Designing a nanobody against YhbY

How can a binder cover a greasy patch while also satisfying the charges around it? That is the problem posed by the ribosome assembly RNA-binding protein YhbY from Catenibacterium, where a helical face sets leucine and methionine side chains among glutamates. Nothing here is measured in a lab: the structures are computed, and each effect is judged by how a model scores the interface.

Target sequence: MLNSKQKKFLRSEAHNLKPIFQVGKDGVGEKQINSINDALKAKELIKVKLLDTCPETVNEVALEISMGTKADVVHIIGHTIVFYKSSEKGIYKI

Starting nanobody: QVQLQESGGGLVQAGGSLRLSCAASGNISSILFRGWYRQAPGKEREFVAGIFRSGNTFYADSVKGRFTISRDNAKNTVYLQMNSLKPEDTAVYYCAVILPGVTTYREKYAYWGQGTQVTVSS

The predicted pose of the binder on its target:
Amino acid sequence: MLNSKQKKFLRSEAHNLKPIFQVGKDGVGEKQINSINDALKAKELIKVKLLDTCPETVNEVALEISMGTKADVVHIIGHTIVFYKSSEKGIYKI
Amino acid sequence: QVQLQESGGGLVQAGGSLRLSCAASGNISSILFRGWYRQAPGKEREFVAGIFRSGNTFYADSVKGRFTISRDNAKNTVYLQMNSLKPEDTAVYYCAVILPGVTTYREKYAYWGQGTQVTVSS
Repeated sequence: MLNSKQKKFLRSEAHNLKPIFQVGKDGVGEKQINSINDALKAKELIKVKLLDTCPETVNEVALEISMGTKADVVHIIGHTIVFYKSSEKGIYKI
Repeated sequence: QVQLQESGGGLVQAGGSLRLSCAASGNISSILFRGWYRQAPGKEREFVAGIFRSGNTFYADSVKGRFTISRDNAKNTVYLQMNSLKPEDTAVYYCAVILPGVTTYREKYAYWGQGTQVTVSS
């Protein structure tokens, strides 16, 4: 589990990232969770944005993606969620 | 403030089937996730299957294709249909729920049942 110092560091690193996934009217599904997991393996730190049409709350989407990918939630800003998952690449030193 | 009542465990031969039930009561309207975990002797508790309030289901790789999670919202009950059981499935099966405020799988804000024993003989 990320501690407060690790979250602060990753939140700072994520500040200028753009969301690379959007969750729309169908909510989050298995295929999208798989694509998110692939992106986490490549980048370790990503943003996911919920569109206004998403029927799920941001907390629900965060938990579903976290459980499906085993990623940690770094931060939630409105309808945007920052996820982190370490990889053998070691892109972020935490 | 959530009570979980598990049932359906027992002894079954390999290749057989069992259906576990978990009825929830109390402050259940805000439950985000309902699921099953298991713990074999000498092992850590592991995820088996779960269903989110959205209806999305998740399965551990070791049970995918053999186990099916379902729910009856009118009865506030989730079911785990376990088919093609193997001796390796022998464990205490725990029902669990996750409440609002939990945003990552690592957080420990879940209520657990007492567990039901499943024993699969060869």

Numbering runs sequentially along each chain, without an antibody scheme. At the start, the binder's CDR1 and CDR2 loops lie against the helix bearing target E60, L63, E64 and M67, while CDR3 reaches toward target S66, D72 and M1. Every mutation is in the binder, and each step is compared with the baseline, the best design so far.

1. What does T104I do in CDR3? Result: the variant is predicted to bind worse, and the baseline stays. The threonine hydrogen-bonds to target S66, whereas isoleucine has no hydroxyl and rests on target L63. Binder Y105 also loses its backbone bond to S66, so the new greasy contact probably fails to repay the polar ones.

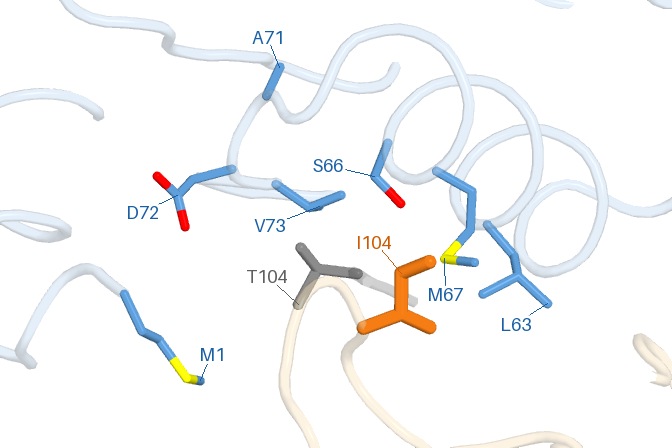
T104I near target L63, S66 and M67, with the old side chain gray, the new one orange and target residues blue. Throughout, dashed lines are the polar contacts of just the one model drawn; the text goes by what most predictions agree on, which may be fewer bonds.

2. How do R34M in CDR1 and K108E in CDR3 fare together? Result: the modelled interaction gets stronger, and both mutations enter the baseline. Position 34 has no stable contact before or after, and E108 only grazes target M1. Elsewhere, binder T103 and T104 gain hydrogen bonds to the backbone of target L63 and V73, while some packing is lost. Shedding positive charge may suit this acidic face, but neither mutation can be credited alone.

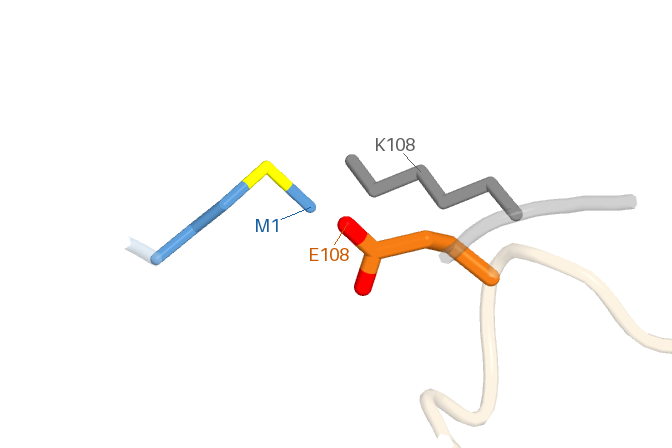
K108E beside target M1.

3. What happens with Y105P in CDR3? Result: it is far inferior by the score and is dropped. The tyrosine lies against target L63, S66 and M67 and makes a backbone hydrogen bond to S66. Proline, which has no backbone NH, touches L63, S66 and V73 but loses that bond. The bonds just gained by binder T103 and T104 vanish too, suggesting that proline disturbs this loop arrangement.

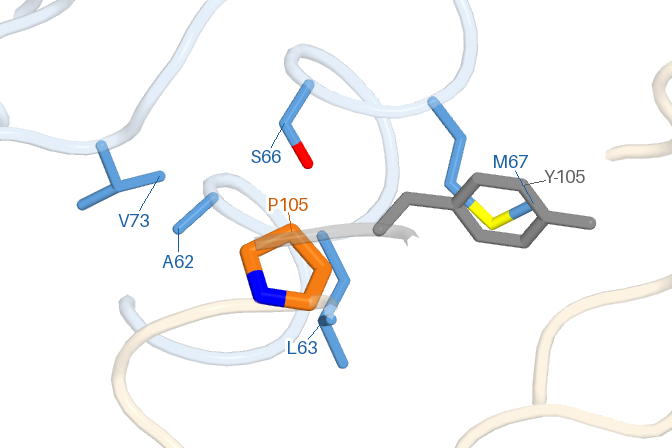
Y105P among target L63, S66, M67 and V73.

4. What about the neighbouring R106S? Result: the score is essentially unchanged, so R106 stays. The arginine's initial salt bridge to target D72 is already absent in this baseline, leaving contact with target M1, which serine merely brushes. The long side chain seems to contribute little here.

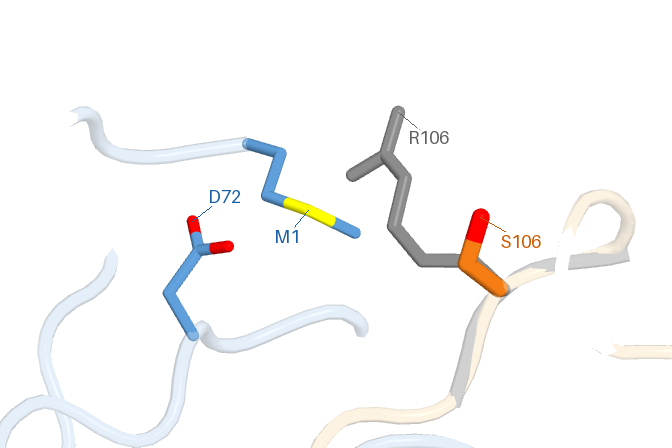
R106S with target M1 and D72.

5. How does F58Q in CDR2 change things? Result: the design is predicted to bind far better and becomes the baseline. Phenylalanine covers target I33, M67 and G68, whereas glutamine hydrogen-bonds to the backbone of target E64 and G68. Exposed backbone near a helix end plausibly favors an amide over a ring. CDR3 changes too: binder T104 loses its bond to target V73, and Y105 no longer packs against target S66.

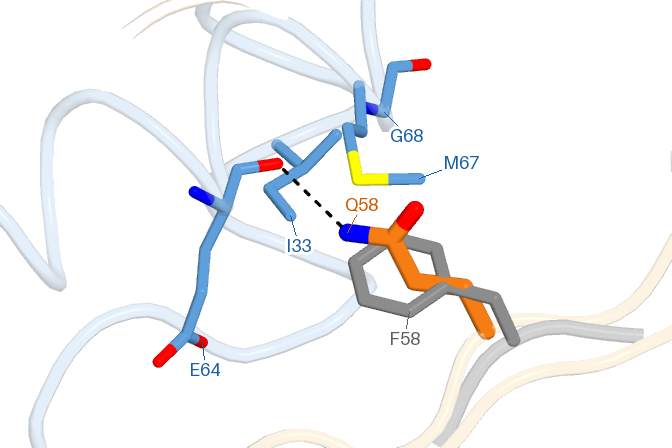
F58Q with target I33, E64, M67 and G68.

6. What does Y105P do on this baseline? Result: it is superior by the score and is carried forward. Here the tyrosine touches only target M67, with no hydrogen bond to lose. Proline settles against target N59 and L63, binder E107 takes up contact with M67, and binder R106 comes near the like charge of target K7. The contrast with step 3 suggests that proline's value depends on how the loop already sits.

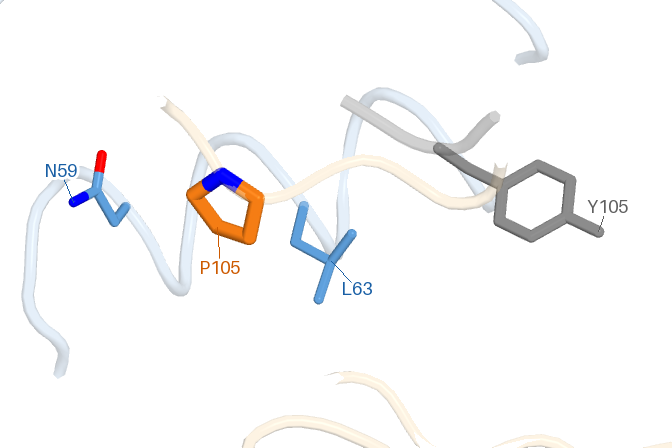
Y105P with target N59 and L63, the old binder laid onto the new pose.

7. What follows from pairing F33W in CDR1 with S54D in CDR2? Result: the modelled interaction gets much weaker, and the baseline holds. F33 rests on target M67, while S54 touches target E56 and hydrogen-bonds to target E64. The variant cannot be placed reliably, so its contacts are unknown. Tryptophan may be too bulky, or aspartate may repel the two glutamates.

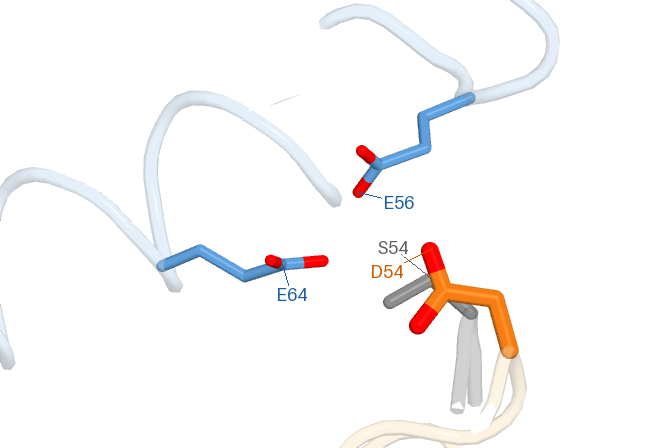
S54D near target E56 and E64, the variant laid onto the earlier design's pose.

8. How about L32Y in CDR1 with Q58R? Result: the pair is predicted to bind much worse and is discarded. Tyrosine lies against target N59, E60 and L63, making more contact than leucine does. Arginine, however, gives up glutamine's backbone bonds and only skims target E30, I33 and G68. That loss is a likely cause, though the mutations are not separated.

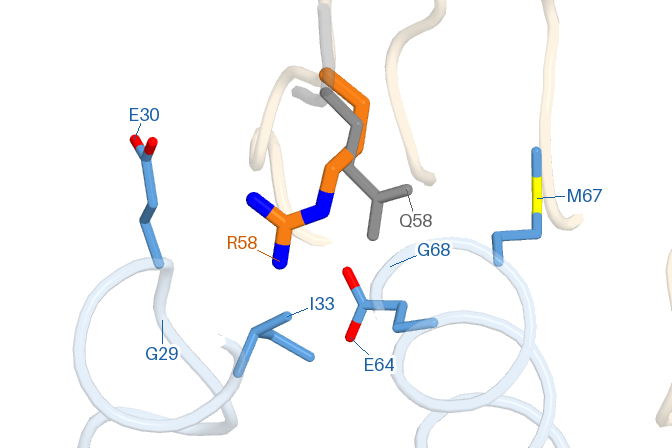
Q58R with target E30, I33, E64 and G68.

9. What is the effect of N56F in CDR2? Result: the variant is far inferior by the score, so N56 remains. Asparagine hydrogen-bonds to the backbone of target V28 and to target E64. Phenylalanine spreads over target V28, G29, E30, I33 and E64 but replaces neither bond. Covering polar groups without giving them partners is probably costly.

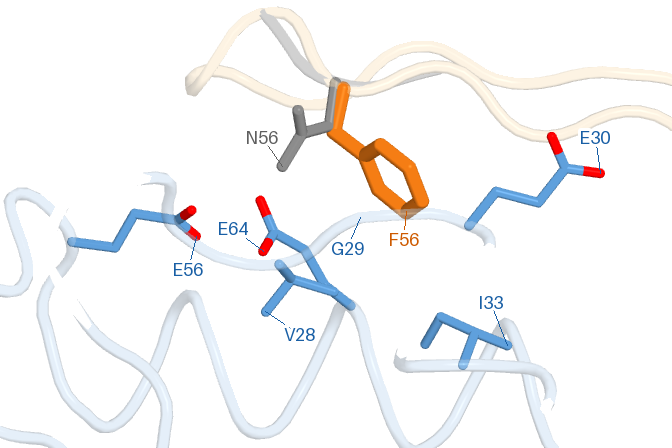
N56F among target V28, G29, E30, I33 and E64.

10. Where do L32I and R106N lead? Result: predicted binding is much worse, and neither is kept. Isoleucine sits more fully on target E60 and L63, while asparagine leaves target M1. Binder P105, E107 and E108 each lose a contact as well. Since R106S is neutral on an earlier baseline, the missing arginine may not be the whole explanation.

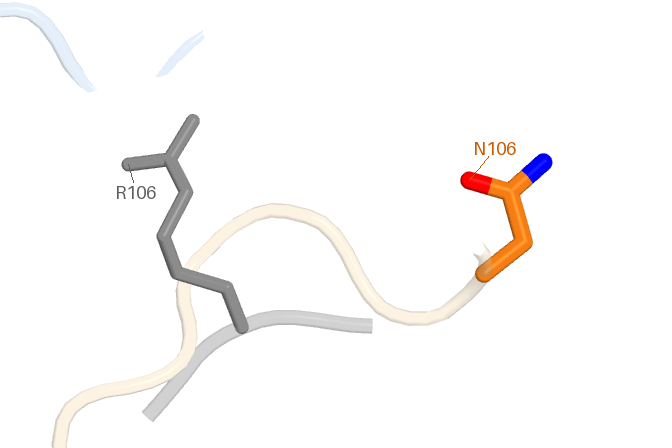
R106N, with the old binder laid onto the new pose and no target residue close enough to draw.

11. What happens when E107Q removes a charge from CDR3? Result: the modelled interaction gets weaker, and E107 stays. Glutamate lies against target M67, but the similarly sized glutamine finds no lasting partner. Binder P105 also leaves target N59, and E108 leaves target M1. Perhaps the charge helps position the loop, though the contacts do not show how.

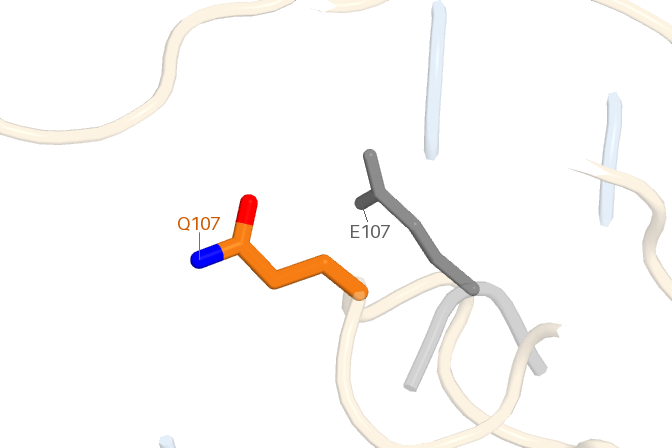
E107Q, with the old binder laid onto the new pose and no target residue near enough to show.

12. How does N56D fare? Result: it is predicted to bind far worse and is set aside. No trustworthy arrangement of the complex emerges. Aspartate keeps asparagine's shape but cannot donate hydrogen bonds to target V28 or E64, and it may repel the latter. Together with N56F, this points to a need for a donor.

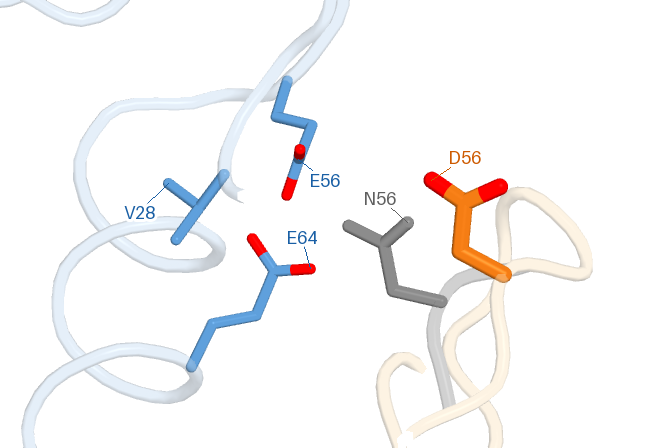
N56D with target V28, E56 and E64.

13. And Q58K? Result: by the score it is greatly inferior, leaving the baseline in place. The model cannot settle how the chains meet. Lysine can donate hydrogen bonds, but its longer, charged side chain presumably cannot reproduce glutamine's fit to the backbone of target E64 and G68.

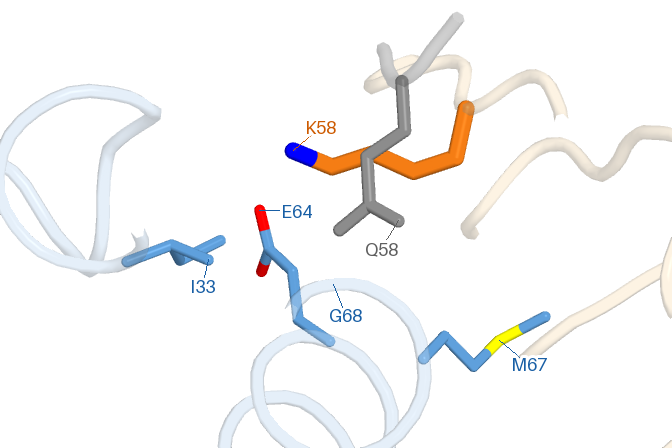
Q58K with target I33, E64, M67 and G68.

14. What does Y109D do, further along CDR3? Result: predicted binding stays about level, and the mutation is not adopted. Neither residue holds a contact with the target, which probably explains the tolerance, although binder P105 slips off target L63.

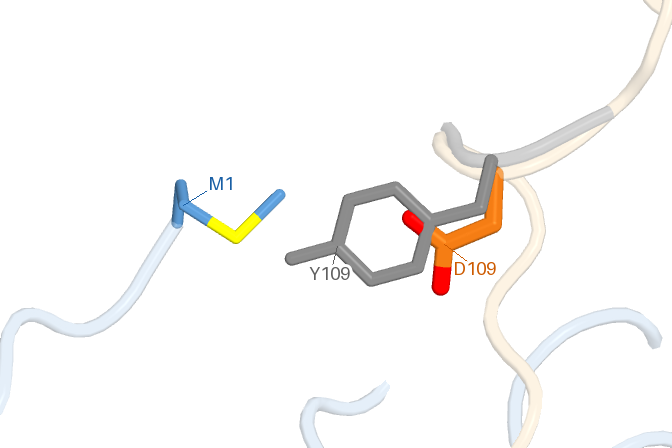
Y109D with target M1.

15. How does T104S compare with the baseline? Result: the modelled interaction weakens, so threonine is retained. By now T104 only brushes target N59, V73 and I76, and serine loses even that. Binder P105 also leaves target N59 and L63. With the earlier T104I, this suggests that threonine's branch and hydroxyl both help arrange the loop.

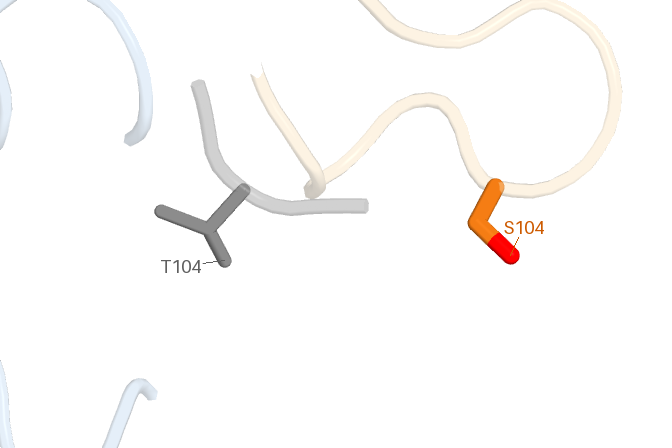
T104S, with the old binder laid onto the new pose and no target residue within drawing range.

16. What comes of F33V? Result: the variant is predicted to bind much worse and is dropped. The aromatic ring rests on target M67, whereas the short valine just grazes target L63. The binder shifts, and its P105 loses both target partners. The ring on methionine therefore seems to help seat the whole nanobody.

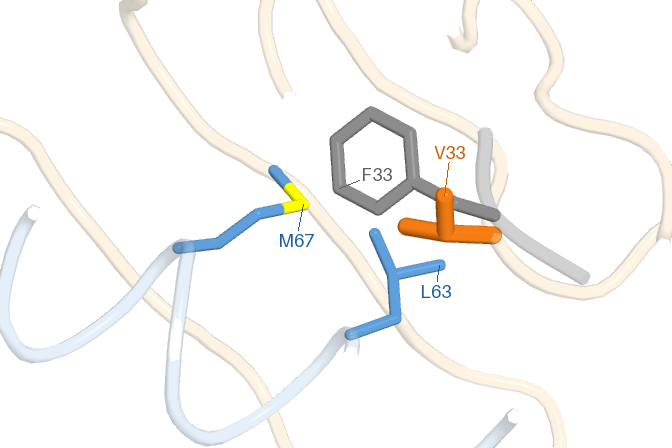
F33V with target L63 and M67.

17. How do S54V and R106F behave together? Result: they are far inferior by the score, and the baseline stands. Valine still touches target E56 but cannot make serine's hydrogen bond to target E64. Phenylalanine lies on target A62 and L63 instead of M1, while binder P105, E107 and E108 lose contacts. Either the missing bond or the rearranged CDR3 could be responsible.

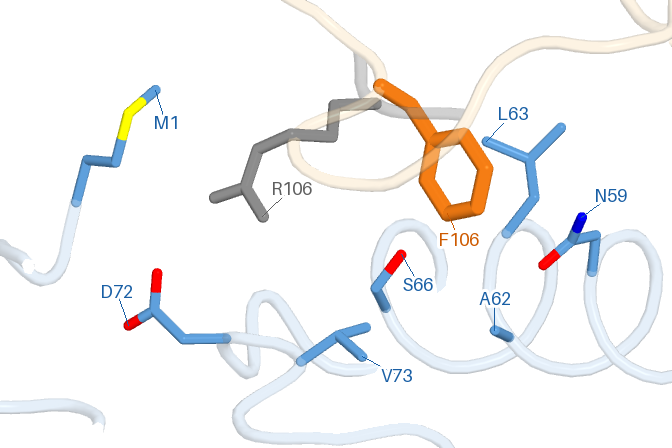
R106F with target M1, A62 and L63.

18. What does R53G do in CDR2? Result: it is predicted to bind worse, so R53 stays. Arginine forms a salt bridge with target E60, and glycine has no side chain to offer. Binder E107 also leaves target M67. The lost charge pair is the simplest explanation, though glycine may also loosen the loop.

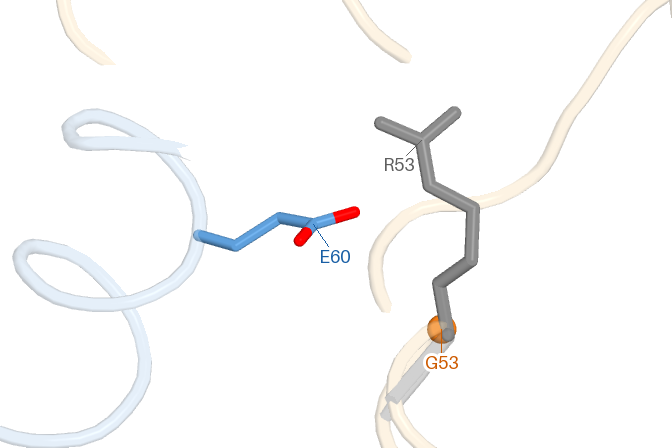
R53G beside target E60.

19. What about R53N with Q58Y? Result: the modelled interaction is much weaker, and both are discarded. Asparagine loses the salt bridge to target E60. Tyrosine covers target I33, E64 and G68 and hydrogen-bonds to E64, but glutamine's backbone bonds are gone. So are the bond from binder S54 to target E64 and a salt bridge between binder framework residue K64 and target E30. The cost cannot be assigned to one mutation.

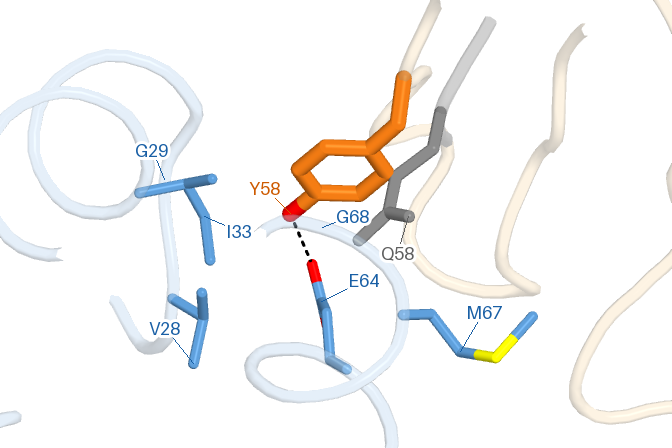
Q58Y with target V28, I33, E64, M67 and G68.

The best design overall is the baseline from step 6, carrying R34M, F58Q, Y105P and K108E. It is predicted to bind far better than the start, with a confidently modelled interface.

Final sequence: QVQLQESGGGLVQAGGSLRLSCAASGNISSILFMGWYRQAPGKEREFVAGIFRSGNTQYADSVKGRFTISRDNAKNTVYLQMNSLKPEDTAVYYCAVILPGVTTPREEYAYWGQGTQVTVSS

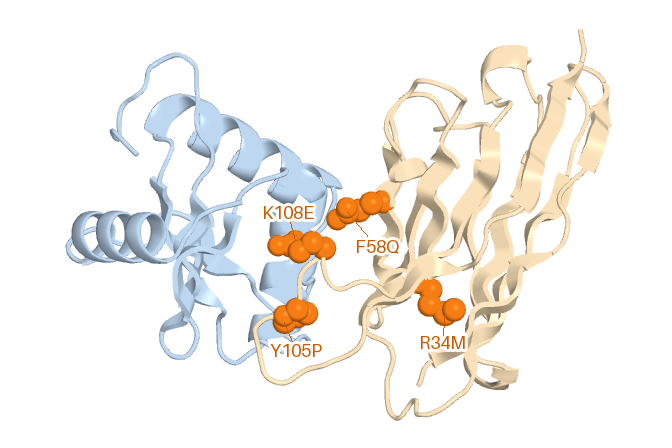
The final complex, with the target pale blue, the binder pale orange and side chains that differ from the start as orange spheres.

What, then, does this target want? The predictions favor a hydrophobic centre ringed by well-fitted polar groups. Binder F33 supplies an aromatic ring for target M67, supported by binder F52 and I98 around target L63. CDR2 needs neutral hydrogen bonders: N56 for target V28 and E64, Q58 for the backbone of target E64 and G68, and probably S54 for E64. Positive charge belongs at binder R53, facing target E60, and binder K64 pairs with target E30. In CDR3, the predictions favor T104, E107 and, with Q58 in place, P105, while position 109 appears tolerant. They argue against shrinking F33, putting rings or charges at binder positions 56 and 58, and trading hydrogen bonds to the target's backbone for extra greasy contact.